The target is the antitoxin StbD.

Target sequence: MANSFTARRQASLDQAERTGRANYHVAVSSRRTSSGTVPTLKVTRLSDERVIYPFQGHADMPFFENAQAAEDYAQAYGLQLVDGDIAVPE

Starting nanobody, numbered sequentially along its chain: QVQLVETGGGLVQPGGSLRLSCTASGFTFSDYIMNWVRQAPGKGLEWLSGIVPKLGATSYADSVKGRFTISRDNAKNTLYLQMNSLQPDDTAVYFCARFFFEFFRNPSPARGYWGQGTQVTVSS

Predicted complex (target, then binder):
Amino acid sequence: MANSFTARRQASLDQAERTGRANYHVAVSSRRTSSGTVPTLKVTRLSDERVIYPFQGHADMPFFENAQAAEDYAQAYGLQLVDGDIAVPE
Amino acid sequence: QVQLVETGGGLVQPGGSLRLSCTASGFTFSDYIMNWVRQAPGKGLEWLSGIVPKLGATSYADSVKGRFTISRDNAKNTLYLQMNSLQPDDTAVYFCARFFFEFFRNPSPARGYWGQGTQVTVSS
């Protein structure tokens, strides 16, 4: 069953968009390589501390010409992962 | 509900060009990475290109780099693929997609919202 942390979240506040996205931490950055600048991303679901990204079997990140483009990609992709996890939990 | 509708496919001669369009509804189009994927006869799904929202940074598979150009018009909720220098090997059904997860190396219909696809046939 849900632990007390999860149960408190469900009982005290349960609004789809705000509660759902607030349950996640999205960390973005980038790293230069010989092939270009690669986005880095970690998405954590806070209620159970599960790492949503990276996951086993995920595709490699694309390369970009600079850090700003790579981080913009990581931020947008992180948002998509969060919204996908909210829509189809577990 | 999310809907993606591809148009612009057809028959074209080798060396020719086509522009595909994908009209999106049911979500805030301008917030999402959008992708083009194709499926050639007898082959699996092949990711072609993706475009980041806002600033529009793009990425391409090696097979289409230099020939295909992805773009978007957020005001019209429309994604585009300009395809130049088409060859018979480009014959495929072309899909636009909003992925749930990052699967551009191994795209899967069950892991995103996809259109119905539009047929492109390159033949003399």

All structures and outcomes here are computed, so each ranking reflects a predicted interface rather than an experiment.

## Mutant 1

The starting nanobody has no reliable pose on the target, so its CDR3 residue Phe101 has no known partners. What does F101Y do?

The ranking is essentially unchanged, and the starting design is kept. Tyrosine adds a hydroxyl to the same large ring, and the pose remains uncertain.

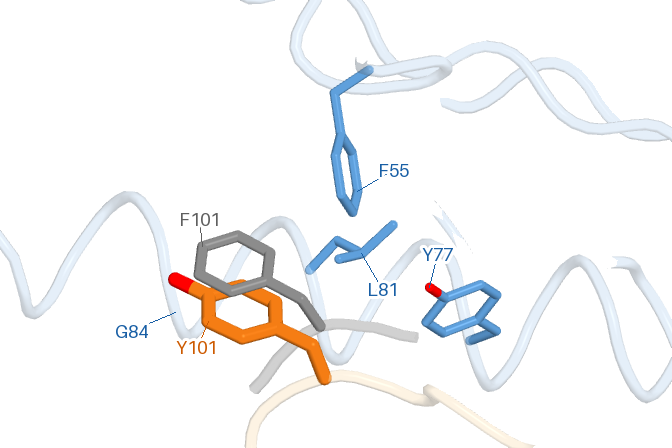
F101Y, with the old side chain in gray, the new one in orange, and target Phe55, Tyr77, Leu81 and Gly84 in blue. The close-ups each come from a single predicted structure, whose polar contacts are dashed; the description keeps to bonds found in a majority of the models.

## Mutant 2

V52L and P53G in CDR2 join E102G in CDR3, all at positions without defined contacts. How does the combination rank?

It ranks worse than the start and still has no settled pose. The glycines may make the loops too flexible, but their effects cannot be separated from that of the larger leucine.

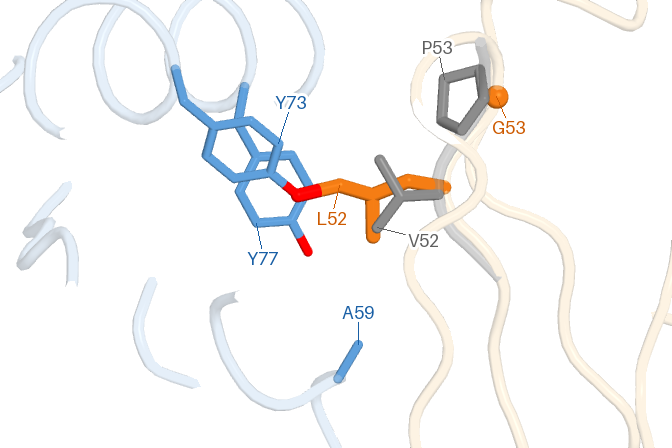
V52L and P53G with target Ala59, Tyr73 and Tyr77, the old binder overlaid on the new pose.

## Mutant 3

Ile33 in CDR1 has no established partner either. What happens when I33T makes it smaller and more polar?

The mutant underperforms the start in silico. Lost hydrophobic surface is a possible cause, though there is no dependable pose to check this against.

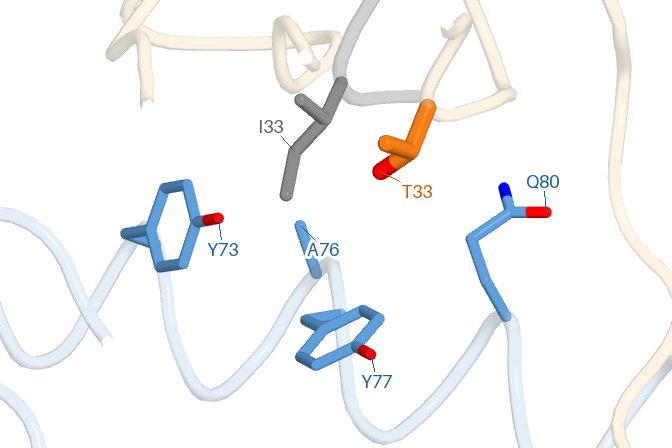
I33T beside target Tyr73, Ala76, Tyr77 and Gln80.

## Mutant 4

I33L keeps the size and hydrophobicity of the same residue but moves its branch point. Does that matter?

The swap is predicted to destabilize the complex relative to the start. The pose stays unresolved, but the result suggests that shape counts here as well as hydrophobicity.

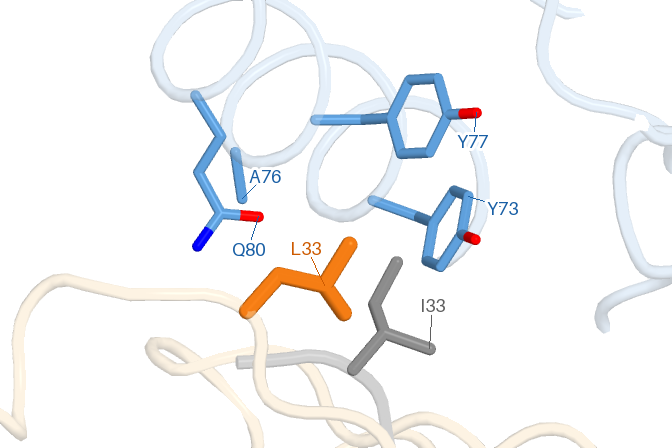
I33L with target Tyr73, Ala76, Tyr77 and Gln80.

## Mutant 5

How does I33F, an aromatic ring at this CDR1 position, compare with the start?

It also ranks worse, with no trustworthy contacts to explain why. Isoleucine is preferred over a smaller residue, an isomer and a larger residue, which hints at a narrow steric tolerance.

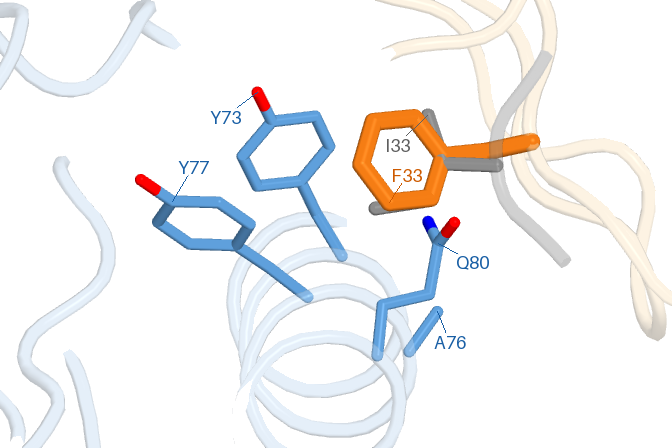
I33F near target Tyr73, Ala76, Tyr77 and Gln80.

## Mutant 6

I33V shortens a CDR1 side chain, P53V removes a proline from CDR2, and F103M replaces a CDR3 ring with a flexible chain. With no contacts defined for the old residues, what would you expect?

The trio underperforms the start and remains without a clear pose. Keeping these positions hydrophobic is apparently not enough, although no single mutation can be blamed.

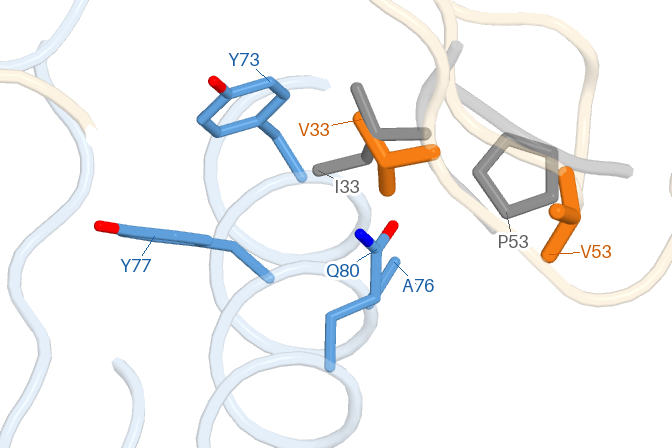
I33V and P53V with target Tyr73, Ala76, Tyr77 and Gln80.

## Mutant 7

A57V enlarges a CDR2 residue, while E102W and F103I trade an acid for a large ring and a ring for a branched chain in CDR3. None has known partners, so how might they fare?

Together they are predicted to destabilize the complex, and the start is retained. The nanobody's placement is too uncertain to reveal a cause.

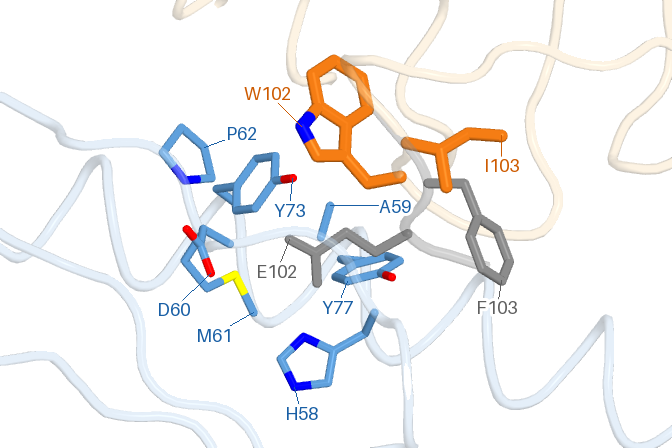
E102W and F103I with target His58, Ala59, Asp60, Met61, Pro62, Tyr73 and Tyr77.

## Mutant 8

P53Y adds an aromatic ring to CDR2, while F99E and F101T replace CDR3 rings with polar groups, again at sites without assigned contacts. What is the net effect?

The mutant ranks below the start. No reliable pose emerges, and the changes in charge, bulk and backbone freedom cannot be disentangled.

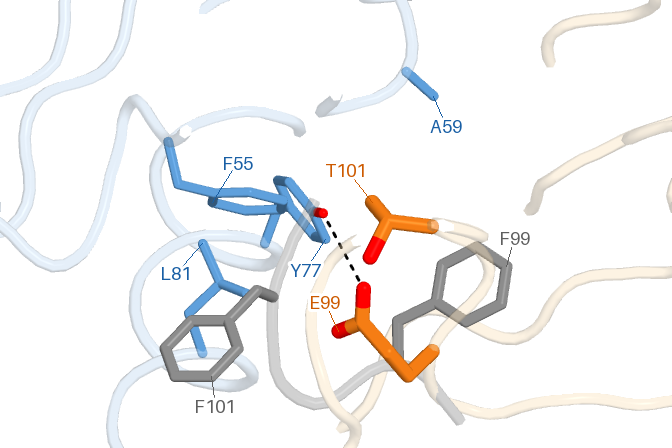
F101T and F99E with target Phe55, Ala59, Tyr77 and Leu81, the old binder overlaid on the new pose.

## Mutant 9

V52N puts an amide in place of Val52 in CDR2, whose partners are undefined. How does the design respond?

It underperforms the start, with its pose still in doubt. If this position needs to be buried, an amide lacking hydrogen-bond partners would be costly.

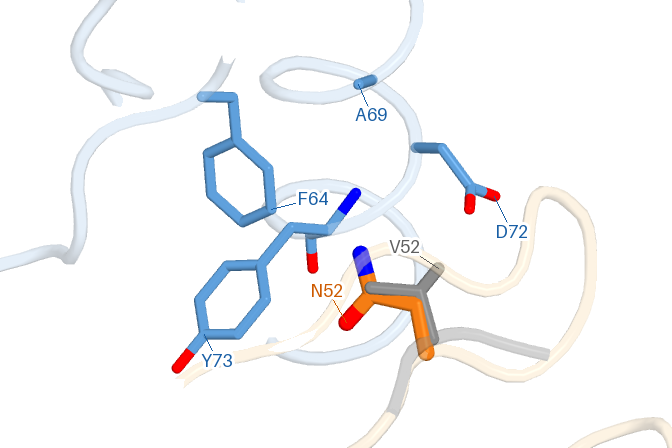
V52N beside target Phe64, Ala69, Asp72 and Tyr73.

## Mutant 10

Leu55 in CDR2 also lacks defined contacts. What follows when L55W installs the largest side chain there?

The ranking falls below that of the start. Tryptophan may be too bulky for this part of the loop, but no dependable contacts confirm it.

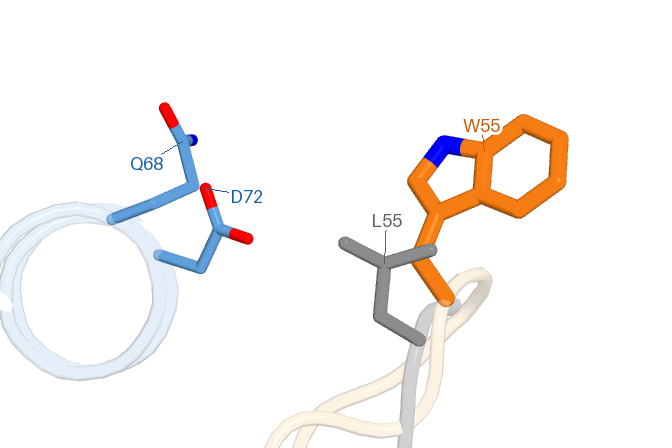
L55W near target Gln68 and Asp72.

## Mutant 11

F101G removes the whole side chain of Phe101, which has no known partner, from CDR3. Which way does the ranking move?

It rises sharply, making this the best design so far. The nanobody now takes a well-defined pose, with the Gly101 backbone hydrogen-bonded to both the backbone and side chain of target Gln80. A ring here, whether phenylalanine or tyrosine, probably obstructs that close approach, and glycine may also let the loop bend more freely.

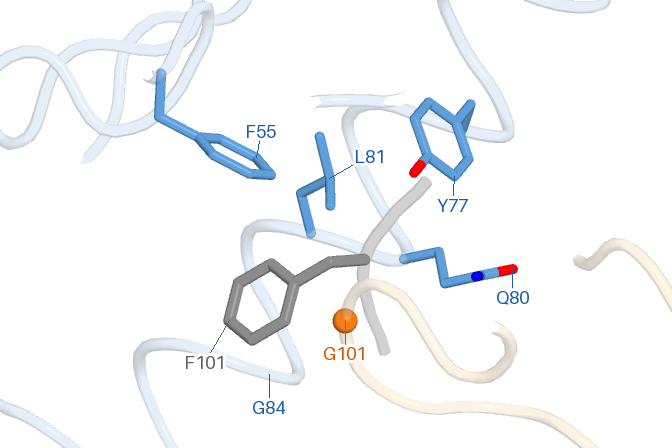
F101G with target Phe55, Tyr77, Gln80, Leu81 and Gly84.

## Mutant 12

With F101G carried forward, binder Leu55 rests against target Gln68 and Ala69, Gly101 bonds to target Gln80, and Arg105 in CDR3 has no consistent partner. What do L55F, G101S and R105K do together?

They rank worse than the best design so far. Binder Phe55 keeps target Gln68, loses Ala69 and makes a backbone hydrogen bond to Asp72. Ser101 preserves glycine's bonds, Lys105 finds no steady partner, and binder Phe100 now meets target Gly84. These contacts do not readily explain the decline.

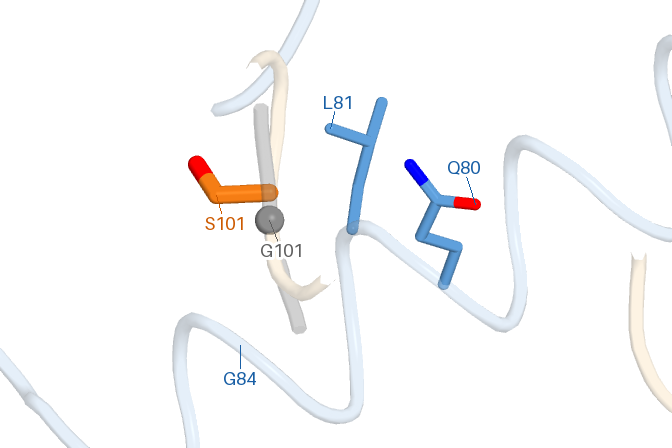
G101S beside target Gln80, Leu81 and Gly84.

## Mutant 13

In the F101G design, binder Val52 lies against target Tyr73. What happens when V52F puts a ring in its place?

The mutation is predicted to destabilize the complex severely, and the defined pose is lost. The space beside target Tyr73 probably fits valine but cannot hold phenylalanine.

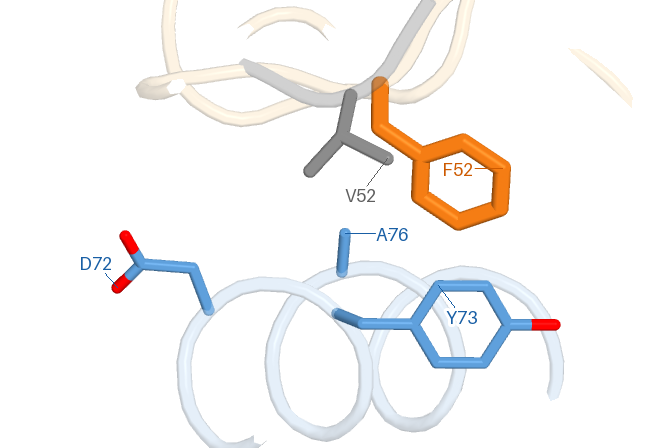
V52F with target Asp72, Tyr73 and Ala76.

## Mutant 14

Binder Leu55 touches target Gln68 and Ala69. How does the small, polar replacement L55S fare?

It outperforms the best design so far and is kept alongside F101G. Ser55 sits against target Ala69 and Asp72, hydrogen-bonding to Asp72 through both backbone and hydroxyl. That aspartate also gains a contact with binder Val52 and a hydrogen bond from the binder's Lys54 backbone. A small donor likely lets CDR2 close around the carboxylate better than leucine or an aromatic residue can.

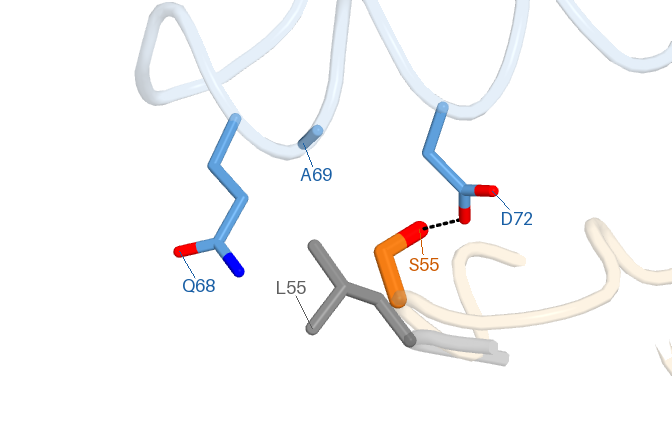
L55S beside target Gln68, Ala69 and Asp72.

## Mutant 15

Gly26 in CDR1 has no steady partner, and Gly56 in CDR2 only grazes target Asp72. Glu102 in CDR3 leans on target Phe55 and hydrogen-bonds to target Tyr77 and the Ala59 backbone. What comes of G26S, G56Y and E102G?

The set is predicted to stabilize the complex greatly, and all three are carried forward. Ser26 and Tyr56 engage the target no more than before, while Gly102 merely brushes target Tyr73 and Tyr77. Elsewhere, binder Tyr32 now packs against target Gln80 and bonds to Asp83, and the binder's Ile33 backbone bonds to Gln80. That glutamine loses its packing with binder Phe99 and its backbone-to-backbone bond with Gly101.

Removing the glutamate may let CDR1 settle onto the target helix. However, E102G is not isolated here, and it also appears in the lower-ranked mutant 2.

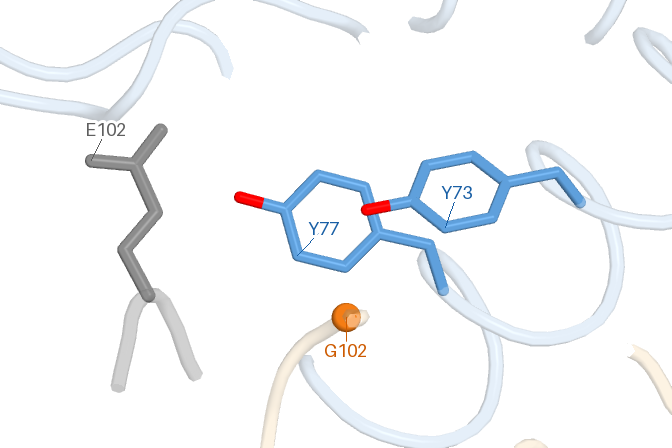
E102G with target Tyr73 and Tyr77, the old binder overlaid on the new pose.

## Mutant 16

Binder Val52 now nestles among target Phe64, Asp72 and Tyr73. How does V52F behave in this setting?

It ranks far worse than the best design so far, and again the pose becomes unreliable. The same result in two backgrounds supports the idea of a tight space suited to a compact side chain.

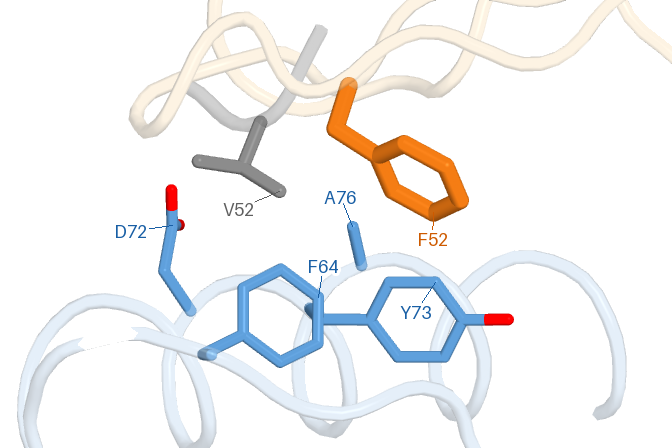
V52F with target Phe64, Asp72, Tyr73 and Ala76.

## Mutant 17

Binder Gly102 makes only glancing contact with target Tyr73 and Tyr77. What does G102Y change?

The mutant underperforms by a wide margin. Tyr102 packs against target Phe55 and His58 and bonds to the Ala59 backbone, but the pose shifts. Binder Phe104 reaches target Ala59, and Gly101 regains its bond to the target's Gln80 backbone. Meanwhile, binder Tyr32 loses target Gln80 and Asp83, and Ile33 loses its bond to Gln80. Like glutamate, tyrosine seems to favor CDR3 contacts at the expense of more valuable ones in CDR1.

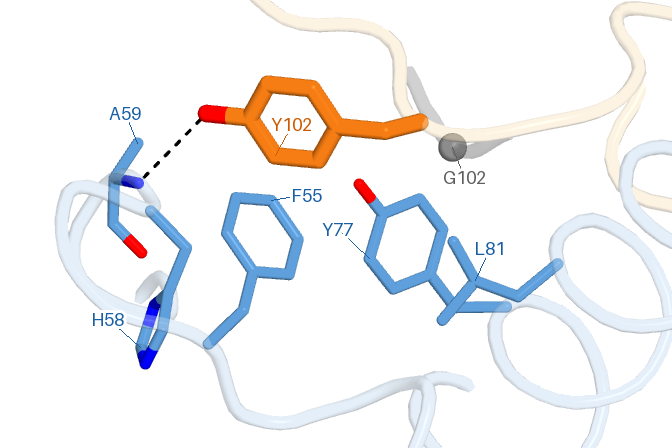
G102Y with target Phe55, His58, Ala59, Tyr77 and Leu81, the old binder overlaid on the new pose.

## Mutant 18

Binder Ile33 now fits against target Tyr73, Ala76 and Tyr77, with its backbone bonded to Gln80. What does I33L do here?

A large destabilization is predicted. Leu33 packs against the same residues but loses the hydrogen bond, and the nanobody shifts. Binder Tyr32 lets go of target Gln80 and Asp83, and binder Arg98 nears the like-charged target Arg21. Binder Phe99 trades its hydrogen bond to target Gln80 for packing, while Gly101 regains its backbone-to-backbone bond. Moving one methyl group apparently unsettles the wider interface.

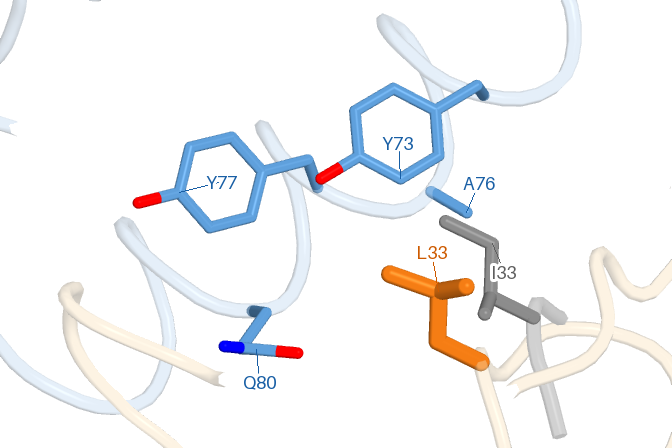
I33L among target Tyr73, Ala76, Tyr77 and Gln80.

## Mutant 19

Binder Tyr32 hydrogen-bonds to target Arg21 and Asp83 and lies on Leu79 and Gln80. Binder Pro53 touches target Asp72 and Ala76, and the binder's Phe99 backbone bonds to Gln80. How do Y32Q, P53Y and F99Q rank?

They fall far below the best design so far, leaving no credible pose. Losing the Tyr32 ring or crowding the helix at binder position 53 could be responsible, but none of the three mutations is tested alone.

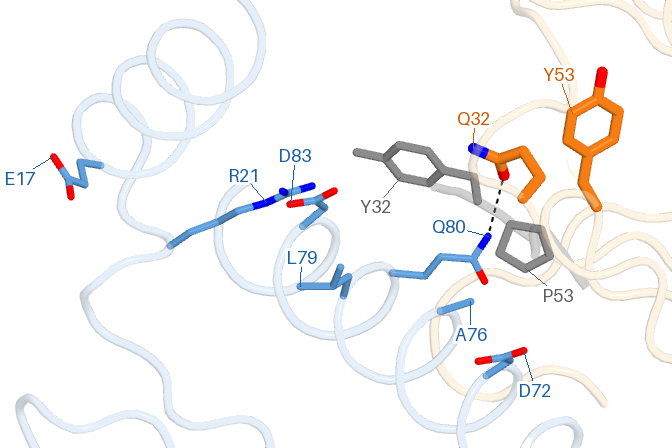
Y32Q and P53Y with target Arg21, Asp72, Ala76, Leu79, Gln80 and Asp83.

## What the predictions favor

Mutant 15 is the best overall. It carries G26S, L55S, G56Y, F101G and E102G, has a confidently predicted interface and ranks far above the start.

Final sequence: QVQLVETGGGLVQPGGSLRLSCTASSFTFSDYIMNWVRQAPGKGLEWLSGIVPKSYATSYADSVKGRFTISRDNAKNTLYLQMNSLQPDDTAVYFCARFFGGFFRNPSPARGYWGQGTQVTVSS

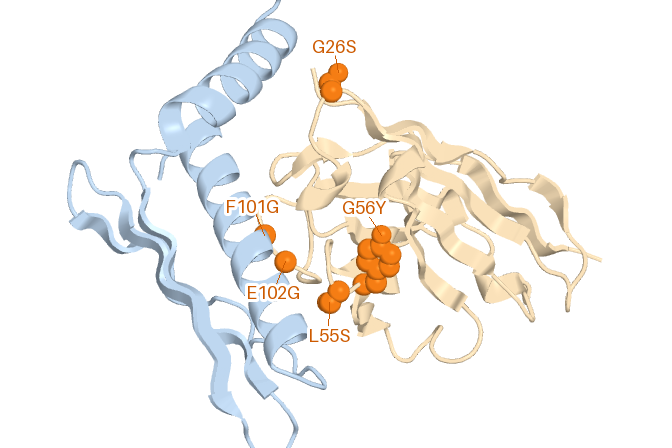
The whole final complex, with the target in pale blue, the binder in pale orange and side chains that differ from the start as orange spheres.

The predictions favor a binder that lies close along the target's helical stretch from Ala69 to Ala87. In CDR1, Tyr32 supplies a ring for packing and a hydroxyl for target Arg21 and Asp83, while isoleucine at 33 outranks every alternative tried. In CDR2, compact Val52, Pro53 and Ala57 cover the area around target Phe64, Tyr73 and Ala76, and a small donor at binder position 55 joins the loop backbone in holding target Asp72.

In CDR3, Arg98 forms a salt bridge with target Asp83, Phe100 covers target Asp83, Gly84 and Ala87, and Phe103 rests on target Pro62 and Tyr73. Glycine is favored at binder position 101 and probably at 102, in a pose where backbone groups from both CDR1 and CDR3 reach target Gln80.

The predictions disfavor rings at binder positions 52, 55, 101 and 102, polar replacements at 33 and 52, and added CDR3 contacts that cost CDR1 its hold on the helix.